Target, a HipA family toxin of a bacterial type II toxin-antitoxin system: MWIAKFPSRSDVVDKGLWEFIAFKLSGLAGINMSESMVQQIAGRHHTFITKRFDRILDKRLHYSSAMTMTGNSEEAIRDNPPSYLEIAEFIQFSGSDVEKDLHQLWRRIVFNIAISNTDDHLRNHGFILDKAGWHLSPAFDVNPSIDKDGLALNIDMENNALDFELARSVGELFKLKISGMDEIMAEVMSAVNNWKSVAGSAGILSSEIQIMEPAFRV

Starting minibinder, 65 residues: MKIRIEREGGNVYFYLDPTPDGDPLVIEADEEGFLDTLREAEIDPSDEPGVLEFIAKVFRKILER

Predicted structure:
């Protein structure tokens, strides 16, 4: 099963193409992403197409959202946003690949800061159950944005700043040593530093690169 | 190959009948975004052959990946 995200008439930027650019950068950054592609079908903007893994016709994959698995609801989080630490806690106590998935999650936090993926809500995270147990799902719905100054999820218990030092301050809770944090940071920053080149090769004009530049922290 | 369109709960679902040895392909999209895109392409939503040809482009992209 696939999802197609058609462009909206109200879009100022080519959101489908920017989601594809984020997909390419995430792959360079070592983030596991669902298979994705982009197509210009009508008009100037692109349709983003991604493989869906949370509803399956073959019924062999069991998916559950992080909202469900952390015992949250849309109503409960409206006034009190949860933290990435709640996702990390689930991985620690219920995951089958704990260290690998914690390292991947911390890598995603750093990537989200680097590209300003400020709409990364608890519902955008999930887990897949197989014979070995629970695993962190592939990342999906990853987008750069210039609309907000903070993340949708807190990095520590109360702070959602787009701040790499904040991410480092909790890195030990993800089973990372300082050297492991440095390695992930270097890999993510090396990947995201390509954002102008990747955007240009994808056909984004210089004027739109300038519009989106505030989203990127390289 | 036959494409079918179904609408449910603000979404549209596109079904491509199976190839030999394959399961049917299914695409989910937001209905409003789909209708906006048809309008941008100057396709009347009631022109079923035109709509189906448009959707075939999306399926072709997936099949040719």
């Amino acid at each position: 099963m696939w999802i197609a995200k058609f462009p909206s008439r109200s879009d100022v930027v080519d959101k489908g193409l920017w989601e594809f650019i984020a997909f390419k950068l995430s792959g360079l950054a070592g983030i596991n992403m669902s298979e994705s592609m982009v197509q210009q079908i009508a008009g100037r903007h692109h349709t983003f197409i991604t493989k869906r893994f949370d509803r399956i016709l073959d019924k062999r994959l069991h998916y559950s959202s992080a909202m469900t698995m952390t015992g949250n609801s849309e109503e409960a989080i409206r006034d009190n946003p949860p933290s990435y630490l709640e996702i990390a806690e689930f991985i620690q106590f219920s995951g089958s690949d704990v260290e690998k998935d914690l390292h991947q999650l911390w890598r995603r936090i750093v990537f989200n800061i680097a590209i300003s993926n400020t709409d990364d809500h608890l519902r955008n995270h999930g887990f897949i159950l197989d014979k070995a147990g629970w695993h962190l799902s592939p990342a999906f719905d990853v987008n750069p944005s210039i609309d907000k100054d903070g993340l949708a999820l807190n990095i520590d218990m109360e702070n959602n700043a787009l701040d790499f030092e904040l991410a480092r301050s909790v890195g030990e809770l993800f089973k990372l040593k300082i050297s492991g944090m440095d390695e992930i940071m270097a890999e993510v920053m090396s990947a995201v530093n390509n954002w102008k080149s990747v955007a240009g090769s994808a056909g984004i004009l210089s004027s739109e690169i300038q519009i989106m530049e505030p989203a990127f922290r390289v | 190959m036959k494409i079918r369109i179904e609408r449910e709960g603000g979404n549209v679902y596109f079904y491509l009948d199976p190839t030999p040895d394959g399961d049917p392909l299914v695409i989910e999209a937001d209905e409003e975004g789909f209708l906006d895109t048809l309008r941008e392409a100057e396709i009347d939503p009631s022109d079923e052959p035109g709509v189906l040809e448009f959707i075939a482009k999306v399926f072709r992209k997936i099949l040719e990946r």

The site comprised target strands bearing M1, W2, A4, M37, Q39 and I49, and the loops at F6 to R9 and I41 to G43. Binder strand 3 paired with the backbone of target W2 and A4, with strand 2 alongside. Helix 1 lay against target F6 and R9, and helix 2 ran from target I41 to E35. All structures and binding effects here are a prediction model's presumably reasonable guesses, and none was measured.

The first variant, Y13R in strand 2, was predicted to bind about as well as the starting design, which remained the reference. Arginine kept the tyrosine's contact with target M1 and placed a positive charge near target R55, at no evident net cost.

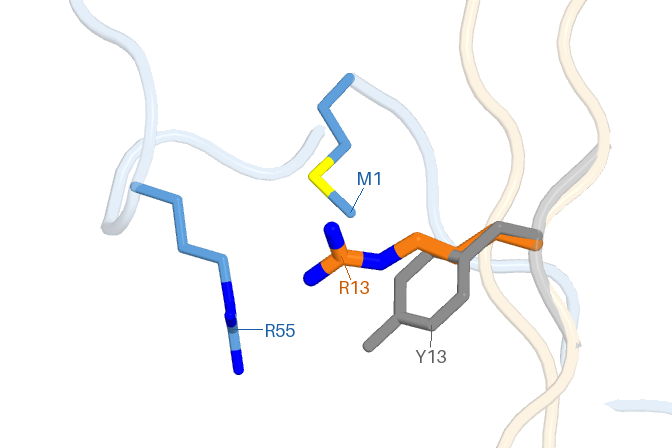
Y13R beside target M1 and R55, with the old side chain gray, the new one orange and target residues blue. The close-ups each come from a single predicted structure, whose polar contacts are dashed; the text counts only contacts that most of the models share.

V26T+K61L was predicted to strengthen binding and became the reference. In strand 3, threonine preserved the valine's contact with target M1 and its backbone hydrogen bond to W2. In helix 2, the lysine had rested on target M37 and Q39, whereas leucine met Q39 and I41. Binder E40 also gained contact with target A42. A nonpolar side chain plausibly suits the surface around I41, but neither substitution was tested alone.

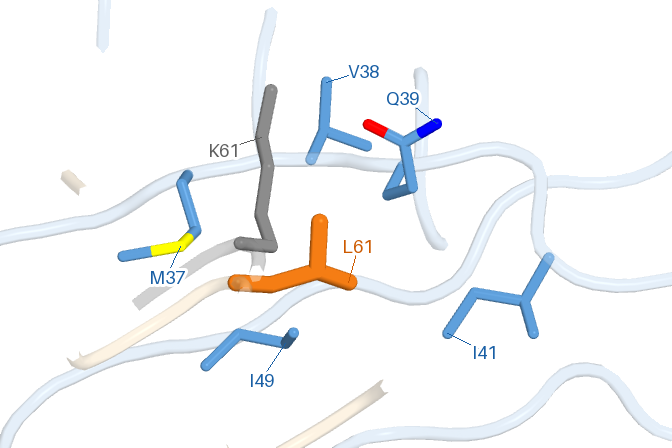
K61L among target M37, Q39, I41 and I49.

T37V, in helix 1, gave a poorer predicted binder and was dropped. Valine still touched target F6, but binder D36 lost its hydrogen bond to the backbone of target R9. Since the two side chains are similar in shape, the threonine hydroxyl may help position the helix against this loop.

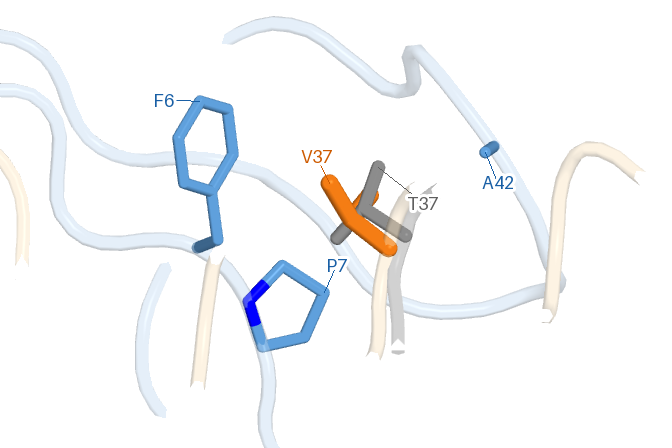
T37V near target F6, P7 and A42.

Y13V+E40L was predicted to bind much worse than the reference. The short valine in strand 2 no longer reached target M1, and leucine in helix 1 only grazed target A42 and G43, where glutamate had rested on A42. Binder F14 also came away from target F6. Thinner packing may explain the drop, though the cost could not be divided between the substitutions.

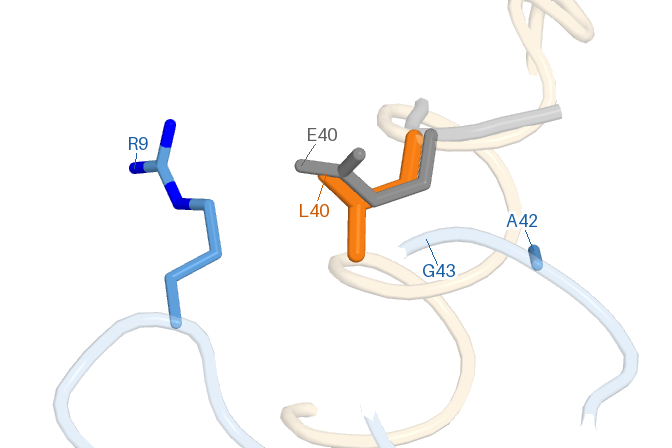
E40L with target R9, A42 and G43.

F14P+E28D greatly weakened predicted binding. Proline gave up the phenylalanine's contact with target F6 and, lacking a backbone NH, may have disturbed strand 2. In strand 3, aspartate kept the backbone pairing with target W2 and A4 but lost the longer glutamate's contact with M1. Either change could have contributed.

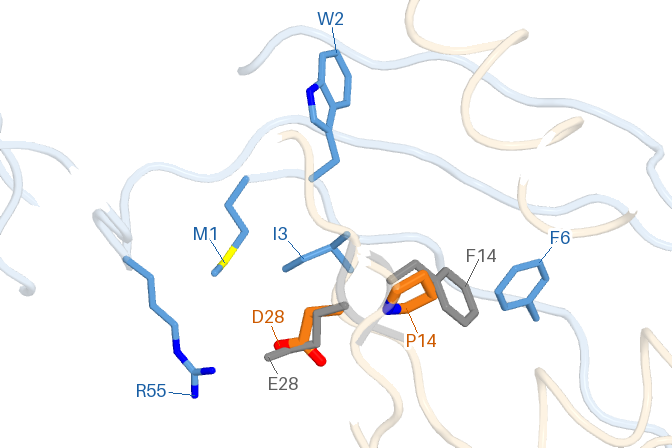
F14P and E28D with target M1, W2, I3, F6 and R55.

With L61F+R65E, the design was predicted to bind worse. Phenylalanine in helix 2 kept target Q39 and exchanged I41 for M37 and I49. At the binder's C terminus, arginine had lain along target W2, E35 and M37 and formed a salt bridge with E35; glutamate retained only M37. Reversing the charge beside an acidic residue was a plausible cause, although it was not isolated.

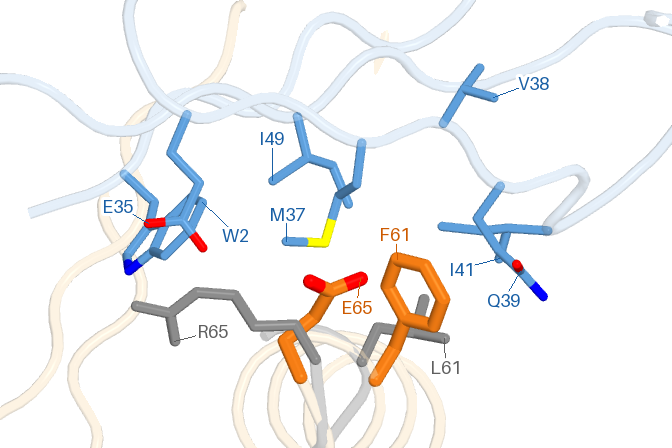
L61F and R65E with target W2, E35, M37, Q39, I41 and I49.

A29L+E40R was a far poorer predicted binder. In the reference, A29 in strand 3 sat against target A4 and F6, and E40 in helix 1 against A42. The variant could not be placed reliably on the target, so no new contacts could be read. Crowding by leucine and repulsion between arginine and target R9 remained conjectures.

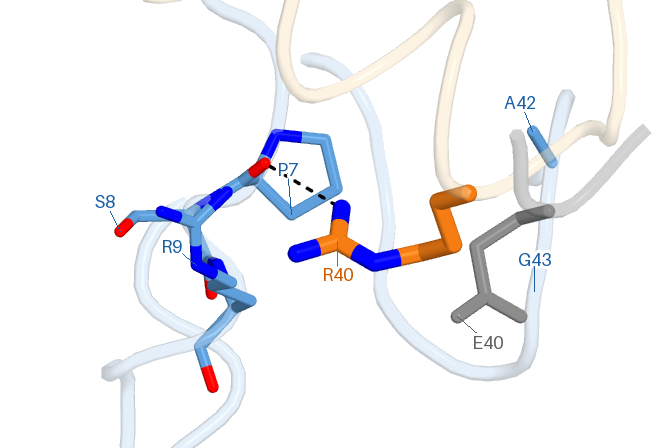
E40R with target P7, S8, R9, A42 and G43.

E28D+T37Y was predicted to weaken binding sharply. Aspartate kept the strand pairing and traded contact with target M1 for a salt bridge to R52. Tyrosine in helix 1 reached beyond target F6 to P7, I41 and A42, hydrogen bonding to the A42 backbone. Meanwhile binder D36 lost its hold on target R9, and binder F14 left target F6. The large ring may have gained its contacts by displacing more useful ones, though the aspartate could share the blame.

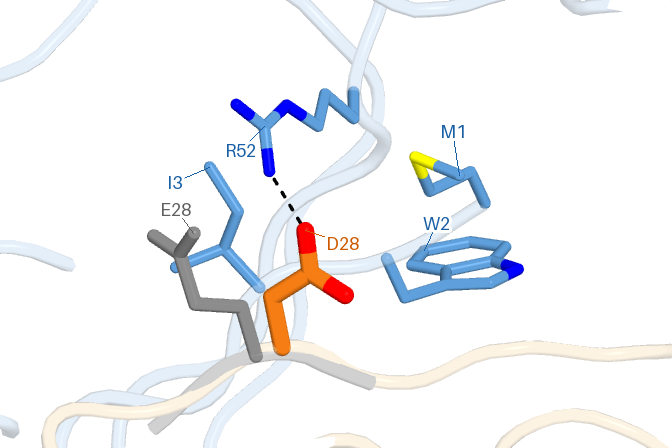
E28D beside target M1, W2, I3 and R52.

L61H was predicted to bind worse. Histidine in helix 2 touched target M37 and Q39 and hydrogen bonded to the V38 backbone, but lost the leucine's contact with I41. Binder K57 gained a backbone hydrogen bond to target Q39, while binder F14 lost target F6. The new polar bonds apparently did not repay the lost nonpolar packing.

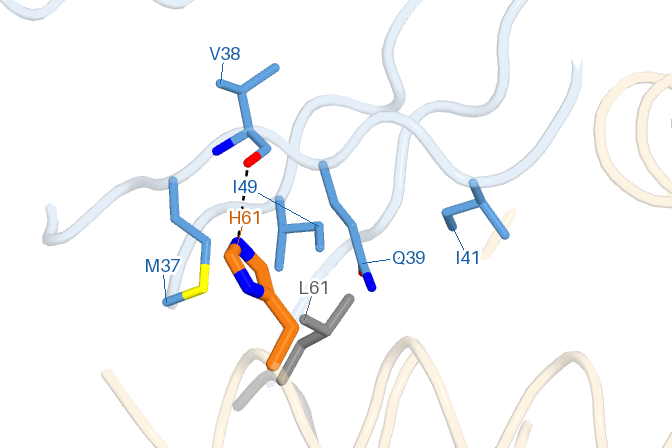
L61H among target M37, V38, Q39, I41 and I49.

I62Y, late in helix 2, made a much poorer predicted binder. Isoleucine had fitted against target W2 and I49; tyrosine kept I49 but left W2 for M37. Along the same helix, F54 lost target F6, and L61 lost target Q39 and I41. This suggested that the ring was too large for the space and shifted the helix.

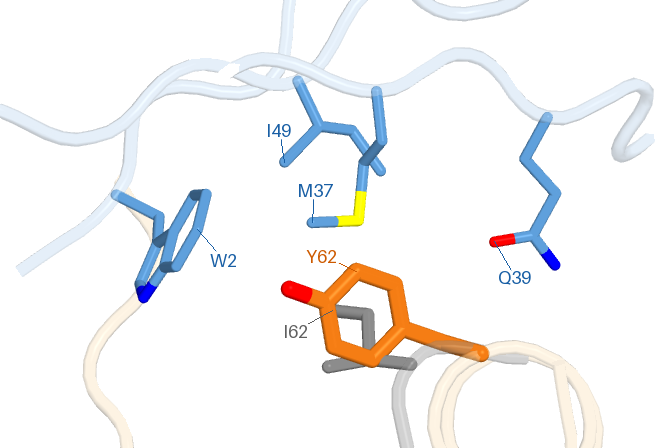
I62Y with target W2, M37, Q39 and I49, the old binder laid onto the new pose.

I27M+L61F weakened predicted binding. Methionine in strand 3 added target W2 to the isoleucine's contact with A4, and phenylalanine met target Q39 and I41 as leucine had. Binder V58 gained target I41 and binder F14 lost target F6, so the contacts offered no clear explanation. Both variants carrying L61F fared worse, but each included another substitution.

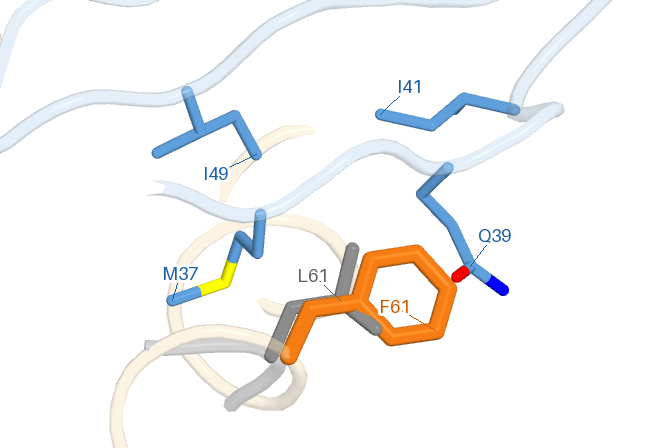
L61F against target M37, Q39, I41 and I49.

G33N, in helix 1, was predicted to bind better and joined V26T+K61L in the reference. Glycine had only brushed target F6 and P7. Asparagine lay against F6, P7 and S8 and hydrogen bonded to the F6 backbone. A small amide suits a loop with exposed backbone groups, and this apparently outweighed the contacts that binder F14 and F54 lost with target F6, and binder A29 with target A4.

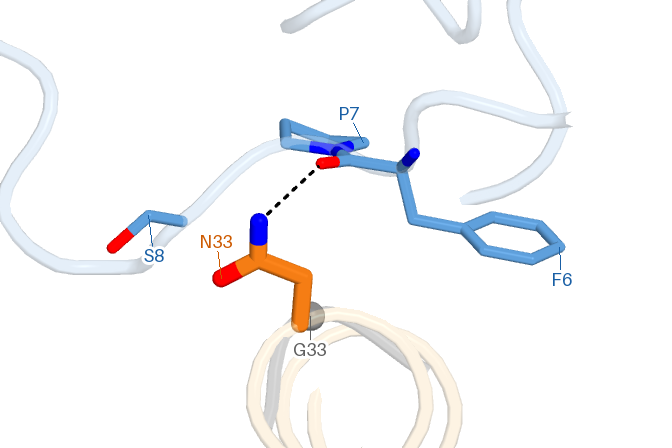
G33N beside target F6, P7 and S8.

L25E left predicted binding about level with the new reference and was not kept. Leucine in strand 3 had leaned on target W2, and glutamate hydrogen bonded to it instead. Tryptophan offers both a nonpolar face and an NH donor, so the exchange may have been roughly even.

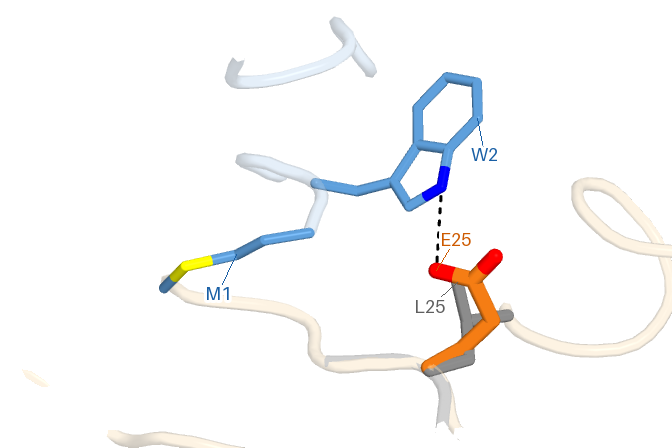
L25E next to target M1 and W2.

D21S was neither a better nor a poorer predicted binder, and the reference stood. The position lay in a binder loop, where neither aspartate nor serine made lasting contact with the target.

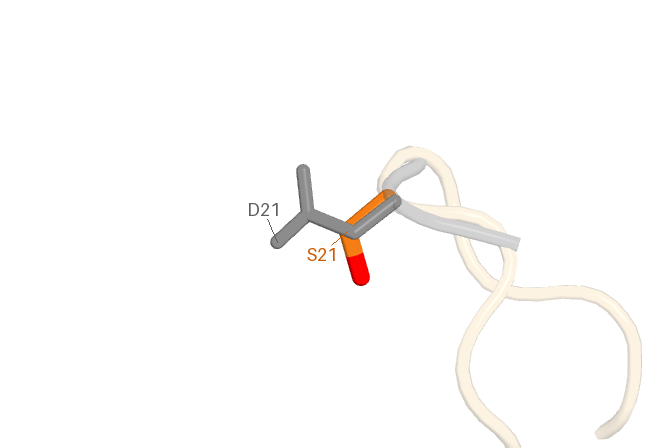
D21S, with no target residue close enough to be drawn.

E40A made no appreciable difference to predicted binding and was set aside. Alanine in helix 1 touched target A42 as glutamate had, suggesting that the carboxylate was dispensable. The earlier losses with E40L and E40R therefore more likely arose from the side chains introduced or from their partner substitutions.

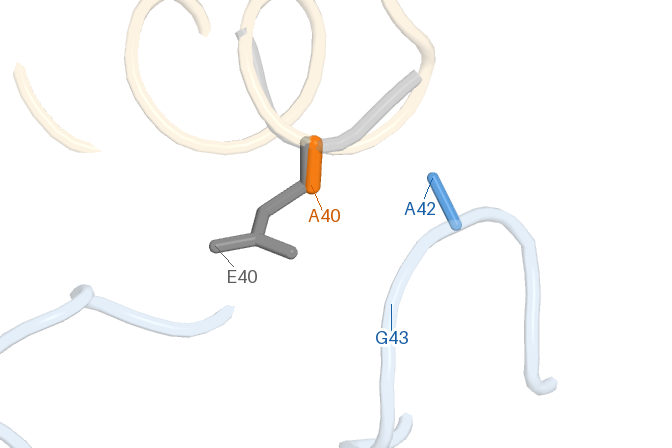
E40A near target A42 and G43.

I55F+V58Q, both in helix 2, was predicted to weaken binding. Phenylalanine settled against target F6, which isoleucine had scarcely reached. Glutamine replaced the valine's contacts with target F6 and I49 by hydrogen bonding to Q39 and touching I41. Binder F14 and I27 gained contacts, but binder R65 lost target W2 and its salt bridge to E35. The pair may have moved the helix enough to loosen its end.

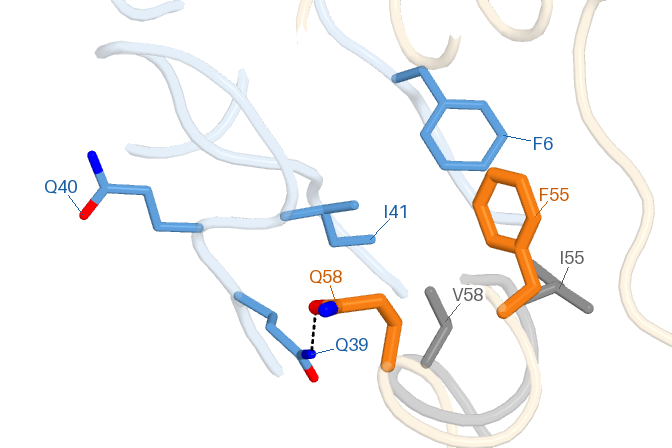
I55F and V58Q with target F6, Q39, Q40 and I41, the old binder laid onto the new pose.

K57A was predicted to bind much like the reference and was not adopted. In this background, neither side chain at this helix 2 position steadily engaged the target. Binder I27 and F54 regained target A4 and F6, respectively, while binder L25 lost target W2.

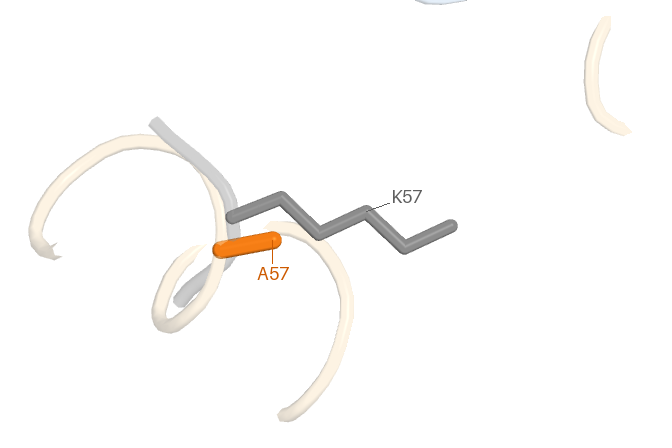
K57A, with no target residue within drawing distance.

E28I also left predicted binding essentially unchanged, and the reference was retained. Isoleucine in strand 3 preserved the contact with target M1 and the backbone hydrogen bonds to W2 and A4. The position seemed to work through its backbone, and perhaps its reach to M1, without needing a charge.

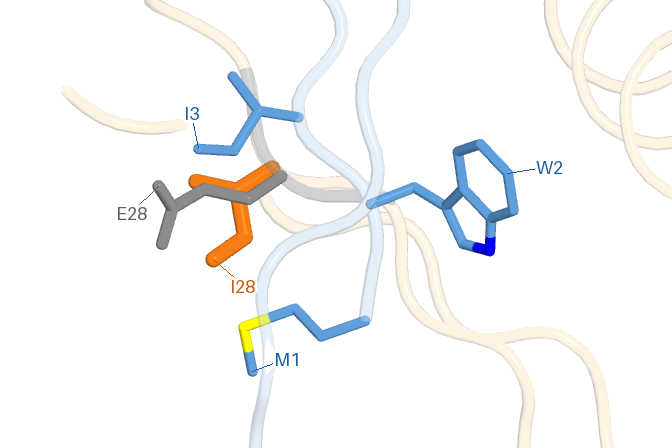
E28I beside target M1, W2 and I3.

The best design was V26T+G33N+K61L, a far better predicted binder than the start, with a confidently modelled interface: MKIRIEREGGNVYFYLDPTPDGDPLTIEADEENFLDTLREAEIDPSDEPGVLEFIAKVFRLILER

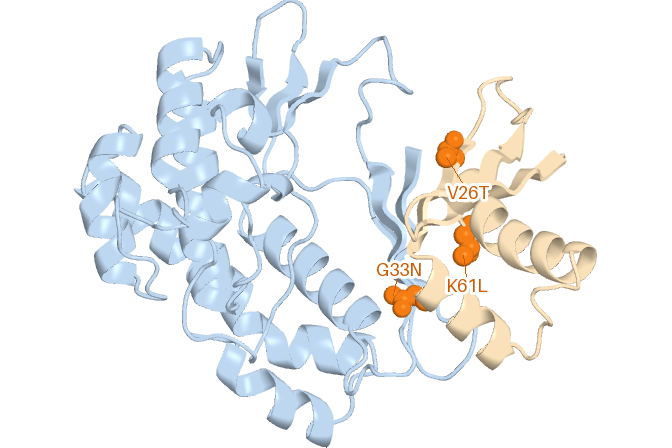
The final complex, with the target pale blue, the binder pale orange and the side chains that differ from the start as orange spheres.

Overall, the predictions favored a binder strand paired with target W2 and A4 through the backbone of positions 26 and 28, with side chains able to reach target M1. In helix 1 they favored a small hydrogen-bonding residue, N33, against the target's F6 to S8 loop, and threonine over valine at 37. The best design also kept F34 on target F6 and D36 paired with target R9. In helix 2 they favored moderately sized aliphatic side chains at 58, 61 and 62, followed by R65 beside target E35, although the evidence for 58 and 65 came only from paired substitutions.

Binder positions 13, 21, 25, 28, 40 and 57 each tolerated a single substitution without gain. The predictions disfavored histidine at 61 and especially tyrosine at 62, along with combinations that put proline in strand 2, aspartate at 28, glutamine at 58, leucine or arginine at 40, or larger side chains at 29, 37, 55 or 61. Added contacts were no guarantee of better predicted binding, particularly when they came at the expense of those with target W2, R9 or E35.